# Editing a minibinder against a Capnocytophaga DUF7668 protein

A tyrosine on a strand of the target, a DUF7668 domain-containing protein from Capnocytophaga, offers its ring to several side chains of a 69-residue minibinder. All structures and outcomes here are computed predictions, untested by experiment.

Target sequence: MDLHINDFKPLIEELVSNISSNNYNAILEKDQYGRTNIEDIKRIVSEYNHTITVLPNNAFKEASVYYIEKVKRLDIYIPLWTIEEGRSDLVLFLSGYIINCVPKIEINDLLVY

Starting binder: MAKEYPEVIVSYEEFEELMKELKEEGLKAKIEPAIYEGADYVRVRYYDKNGNALGVAYHPGRPVRERLQ

A model of the two together, with the target as the first chain:
Amino acid sequence: MDLHINDFKPLIEELVSNISSNNYNAILEKDQYGRTNIEDIKRIVSEYNHTITVLPNNAFKEASVYYIEKVKRLDIYIPLWTIEEGRSDLVLFLSGYIINCVPKIEINDLLVY
Amino acid sequence: MAKEYPEVIVSYEEFEELMKELKEEGLKAKIEPAIYEGADYVRVRYYDKNGNALGVAYHPGRPVRERLQ
């Protein structure tokens, strides 16, 4: 089965929108924290102290996406944007996969460079 | 000081364990694409709390690129 970033783009856009609007419960309801948790993500965002925005139109061109054959998943590293900076030092590390023909994503980490 | 620290090829599972350990110790890592002998890898550079390089791990992973990249 071929996985493409386009299968996950709407989910990623929604996830970042939820982060940008501090809608952390929506992320929990969709089971998208993976091995992270609401408190850790909140802390990283708060300590970064800049205003995260929705992804701009060209954001996915800045992403690094890897297909991991052994587990049939995409590893996605996508930078976040802020009002103050444009492209920020925050990088959202995600996994994208399909279960029962339904695409899913989860957060592996929120990296600060 | 300028010498290469451990550079190892790891399985994806070992990469996941590495990232968990780094997070538990509060250490930073940089994730970047790498090409070695024509094959694609994901390179993980990781550092101690002072910013000194601790090592580099590579796990298999194929870049998914746009058609006209």

That tyrosine is the target's Tyr66, and the binder's Pro33, Val42 and Pro63 rest against it. Nearby, the binder's Arg62 and Val64 form backbone hydrogen bonds with the target's Tyr67 and Val65. Each step edits the parent sequence, the best design so far, and is compared with it.

## Phenylalanine in place of Val64

Phenylalanine in place of the binder's Val64 is predicted to destabilize the complex greatly. Valine packs against the target's Val65 and Tyr67, whereas the variant has no reliable pose. The ring may be too bulky where the backbones pair.

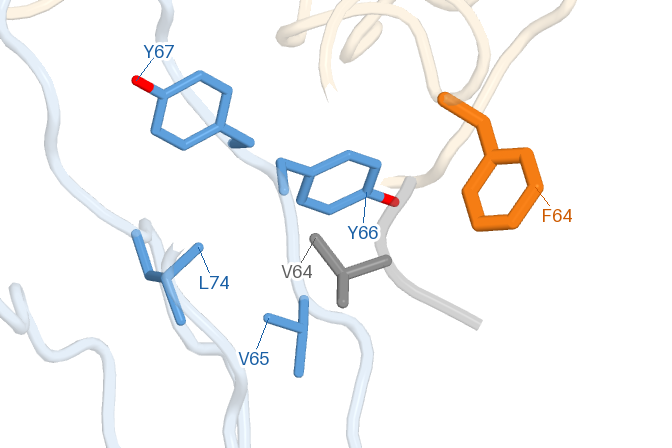
Phenylalanine in place of Val64, overlaid on the parent's pose near target Val65, Tyr66, Tyr67 and Leu74, with the old side chain gray, the new orange and the target's residues blue. Throughout, dashed lines are the polar contacts of just the one model drawn; a bond that most other predictions lack is treated as absent in the text.

## Tyrosine in place of Lys23, tryptophan in place of Val64

With tyrosine in place of Lys23 and tryptophan in place of Val64, the binder comes out far behind in the prediction. Its placement becomes uncertain. The edits remove lysine's salt bridges to the target's Asp40 and Asp109 and again enlarge position 64; either could be responsible.

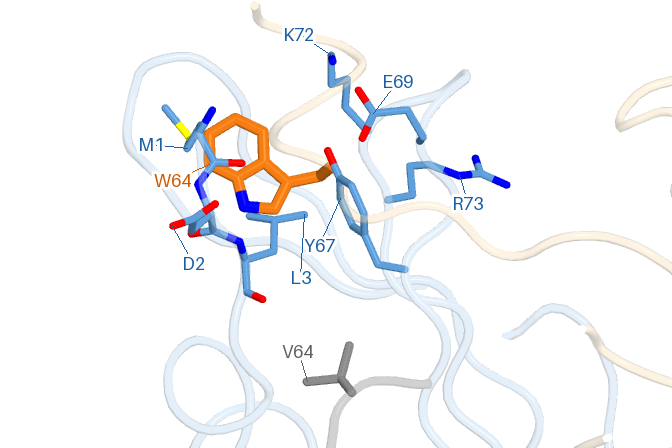
Tryptophan in place of Val64, overlaid on the parent's pose near target Leu3, Tyr67, Glu69 and Arg73.

## Leucine in place of Lys30, methionine in place of Pro33

The calculation strongly disfavors leucine in place of Lys30 together with methionine in place of Pro33. The original binder residues lie against the target's Tyr113 and Tyr66, respectively. Both replacements could in principle pack on a ring, but no dependable pose emerges, and their effects cannot be separated.

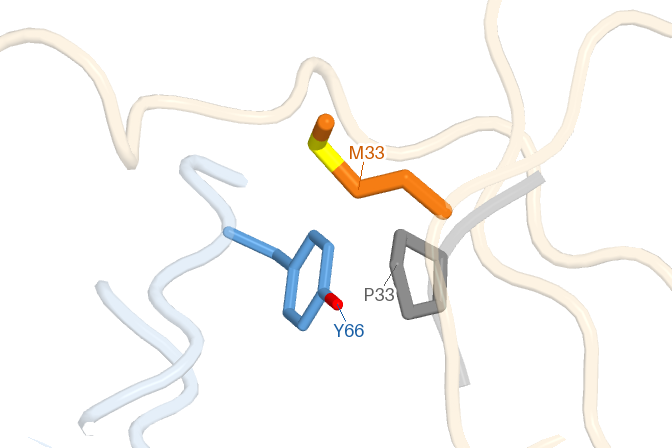
Methionine in place of Pro33, beside target Tyr66.

## Asparagine in place of Arg67

Asparagine in place of the binder's Arg67 is superior by the score. Neither residue holds a steady contact with the target, so the contacts leave the gain unexplained. The edit joins the parent sequence.

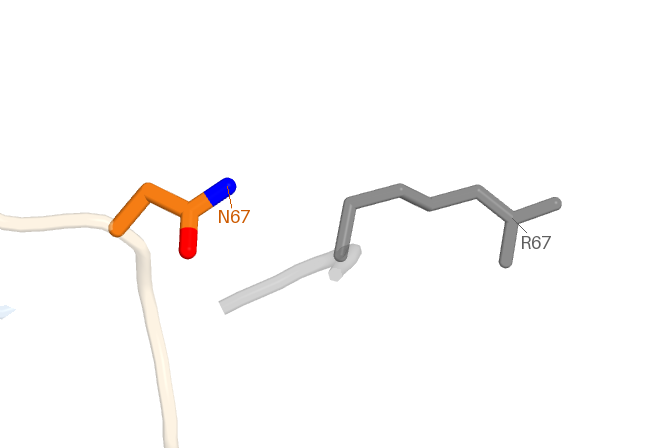
Asparagine in place of Arg67, with the old binder overlaid on the new pose.

## Histidine in place of Phe15

The modelled interaction gets weaker with histidine in place of the binder's Phe15. Packing on the target's Phe93 gives way to a hydrogen bond with its Tyr77, while binder Lys23 gains packing on target Asp109. These apparently fail to repay the lost contact between nonpolar rings.

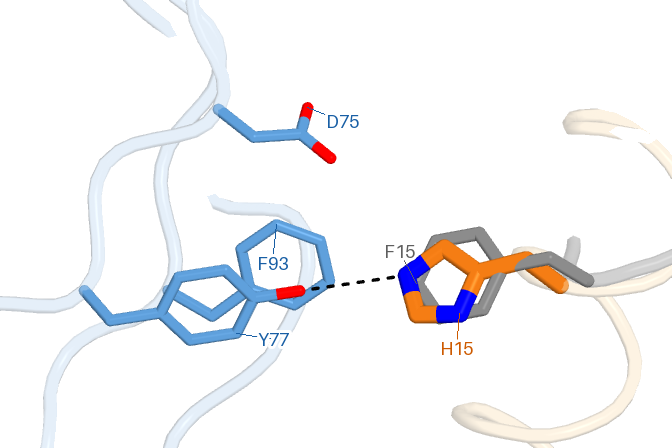
Histidine in place of Phe15, near target Asp75, Tyr77 and Phe93.

## Leucine in place of Lys23

Leucine in place of the binder's Lys23 is disfavored by the calculation. Lysine pairs with the target's Asp109, but uncharged leucine finds no lasting partner. The pose shifts, and binder Glu16 loses its salt bridge to target Arg35, suggesting that the charge helps position the helix.

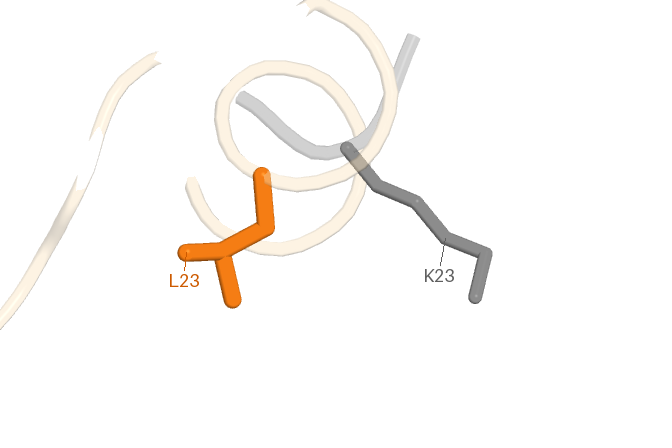
Leucine in place of Lys23, with the old binder overlaid on the new pose.

## Isoleucine in place of Lys23

Isoleucine in place of the binder's Lys23 is far inferior by the score. The same salt bridges vanish as the pose moves, and binder Pro33 also leaves target Tyr66. Branching near the backbone suits helices poorly, which may add to the cost of losing the charge.

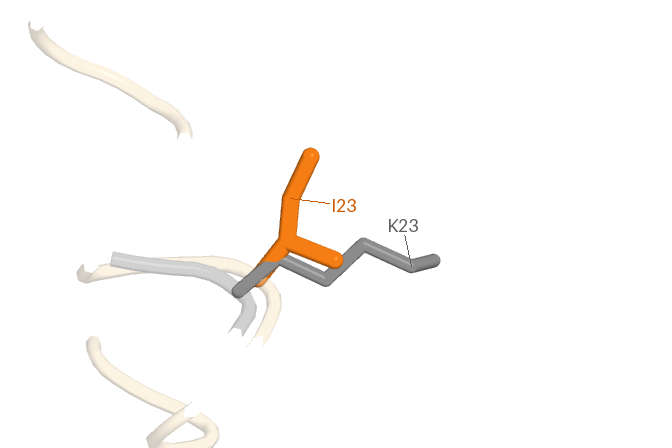
Isoleucine in place of Lys23, with the old binder overlaid on the new pose.

## Arginine in place of Glu66

Arginine in place of the binder's Glu66 leaves the prediction about level. Glutamate grazes the target's His4, and arginine only brushes its Ile5, Phe60 and Lys61, which may be why reversing the charge matters little. Binder Lys23 gains packing on target Asp109, but the parent sequence stays.

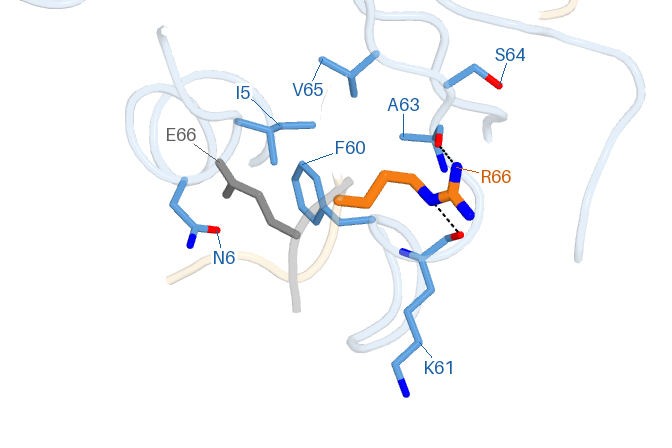
Arginine in place of Glu66, near target Ile5, Phe60 and Lys61.

## Leucine in place of Phe15, valine in place of Pro63

Combining leucine in place of Phe15 with valine in place of Pro63 is predicted to destabilize the complex. The binder adopts a different pose, and neither new residue keeps its predecessor's contact, with target Phe93 and Tyr66 respectively. Shape seems to matter as well as hydrophobicity, though neither edit is isolated.

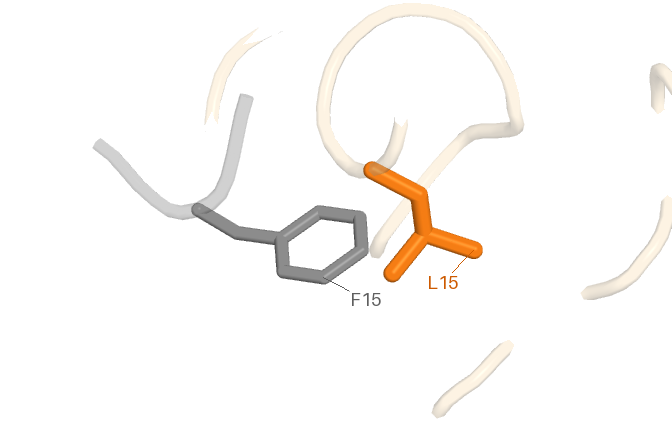
Leucine in place of Phe15, with the old binder overlaid on the new pose.

## Isoleucine in place of Glu32

With isoleucine in place of the binder's Glu32, the modelled interaction gets much weaker. Glutamate hardly reaches the target's Tyr66, yet the variant has no trustworthy pose. So light a contact does not explain the loss.

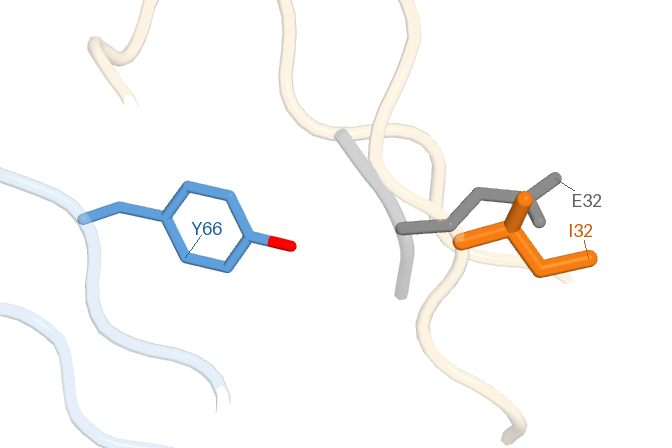
Isoleucine in place of Glu32, beside target Tyr66.

## Tryptophan in place of Leu68

Tryptophan in place of the binder's Leu68 is predicted to stabilize the complex. Leucine packs on the target's Ile5 and Phe60. Tryptophan keeps both, extends to Lys9, Ile12, Ala63 and Val65, and hydrogen-bonds to the Phe60 backbone. Its broad ring, with an NH donor, seems well matched to this largely nonpolar patch.

Its neighbors engage too: binder Glu66 packs on target Ile5 and hydrogen-bonds to that residue's backbone, while the backbone of binder Asn67 bonds to target Asn6. The edit is carried forward.

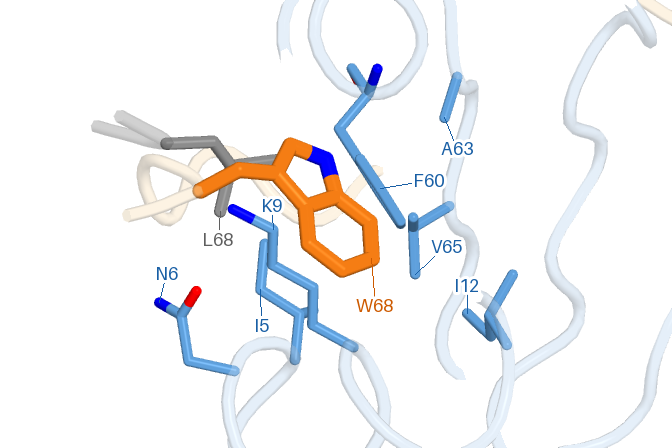
Tryptophan in place of Leu68, among target Ile5, Lys9, Ile12, Phe60, Ala63 and Val65.

## Leucine in place of Glu16, arginine in place of Lys23

The binder with leucine in place of Glu16 and arginine in place of Lys23 comes out ahead in the prediction. Leucine trades a salt bridge with target Arg35 for packing on Arg35 and Phe93, and binder Glu17 takes over the bridge. Arginine keeps the salt bridge to target Asp109, loses the one to Asp40, and packs on Ile44 and Asp109, although it approaches the like charge of target Arg43.

Binder Lys28 gains packing on target Tyr113, while binder Ile31 loses its backbone bond to that residue and binder Glu13 stops packing on target Lys70. Added packing with charge pairing preserved may explain the gain, but neither edit can be credited alone. Both enter the parent sequence.

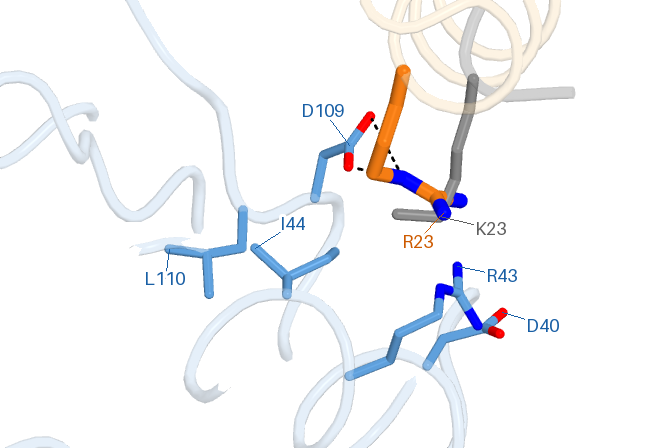
Arginine in place of Lys23, near target Asp40, Arg43, Ile44 and Asp109.

## Glutamine in place of Pro60

The calculation is essentially indifferent to glutamine in place of the binder's Pro60. Both residues merely skim the target's Ile68, so little seems to be at stake. Proline stays.

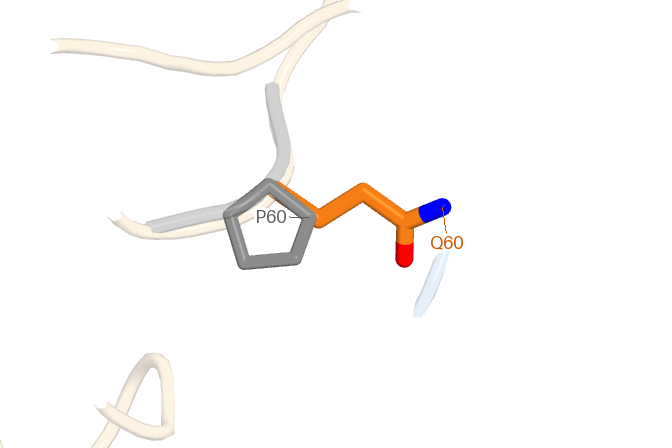
Glutamine in place of Pro60.

## Leucine in place of Trp68

Restoring leucine in place of the binder's Trp68 makes the modelled interaction weaker. Leucine now makes no steady contact, and binder Glu66 lets go of target Ile5. Binder Tyr12 gains a hydrogen bond to target Ser95, and binder Leu16 and Arg23 reach target Asn108, with Arg23 moving clear of target Arg43. These changes do not compensate, supporting tryptophan's role as an anchor.

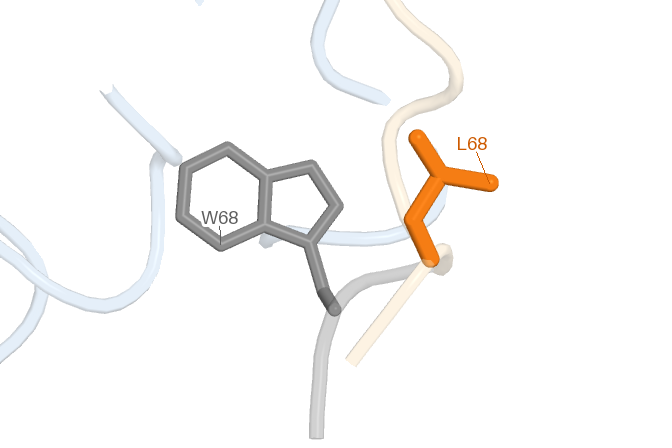
Leucine in place of Trp68, with the old binder overlaid on the new pose.

## Alanine in place of His59

Alanine in place of the binder's His59 is about equal by the score. Histidine's faint contacts with the target's Ile68 and Asp75 disappear, apparently at little cost. The parent sequence is unchanged.

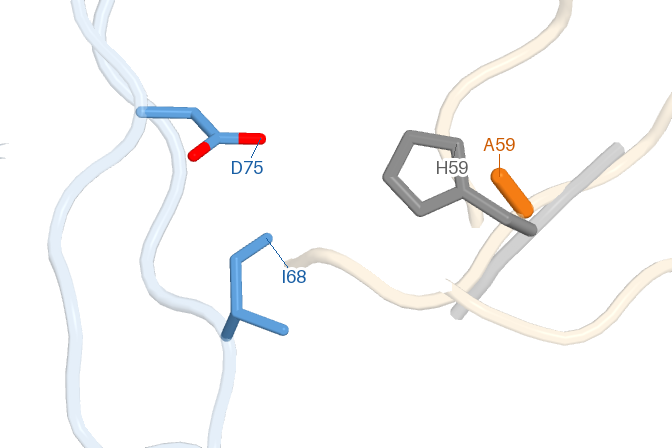
Alanine in place of His59, near target Ile68 and Asp75.

## Lysine in place of Tyr12, glutamine in place of Met19

Lysine in place of Tyr12, paired with glutamine in place of Met19, puts the binder far behind in the prediction. Tyrosine packs on the target's Ile68, Val71 and Asp75 and hydrogen-bonds to Asp75; lysine offers only a salt bridge to Asp75. Methionine packs on target Leu111, which glutamine scarcely touches. Binder Leu16 and Arg23 gain packing on target Asn108 and Leu111, but the lost nonpolar contacts probably outweigh this. Each edit's share is unknown.

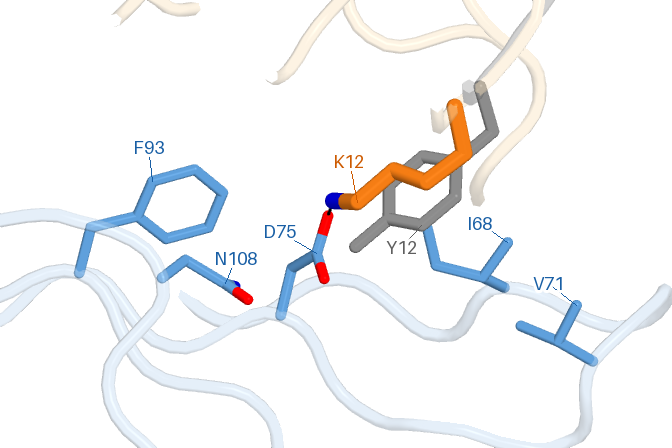
Lysine in place of Tyr12, near target Ile68, Val71 and Asp75.

## What this target wants from a binder

The best design carries Leu16, Arg23, Asn67 and Trp68. It comes out far ahead of the starting binder, with a confidently predicted interface.

Final binder: MAKEYPEVIVSYEEFLELMKELREEGLKAKIEPAIYEGADYVRVRYYDKNGNALGVAYHPGRPVRENWQ

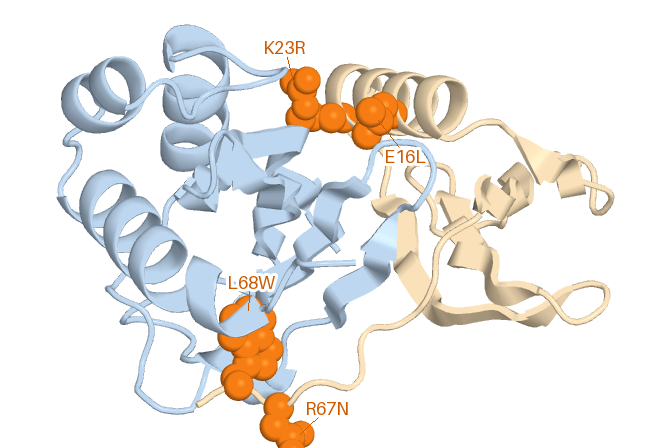
The whole final complex, with the target pale blue, the binder pale orange and side chains that differ from the start as orange spheres.

The predictions favor tryptophan at binder position 68, covering the patch around target Ile5 and Phe60, and compact valine at 64, where the backbones pair. Along the binder's helix, they favor phenylalanine at 15 against target Phe93 and a long, positive side chain at 23 facing target Asp109. Evidence from paired edits also supports the binder's Tyr12, Leu16 and Met19 for helix packing, and its Pro33 and Pro63 against target Tyr66. Asparagine is preferred to arginine at 67, for unclear reasons, while binder positions 59, 60 and 66 tolerate the replacements tried.

The calculation argues against aromatic bulk at binder position 64, uncharged side chains at 23, isoleucine at 32, and exchanging the helix's nonpolar packing for isolated polar contacts.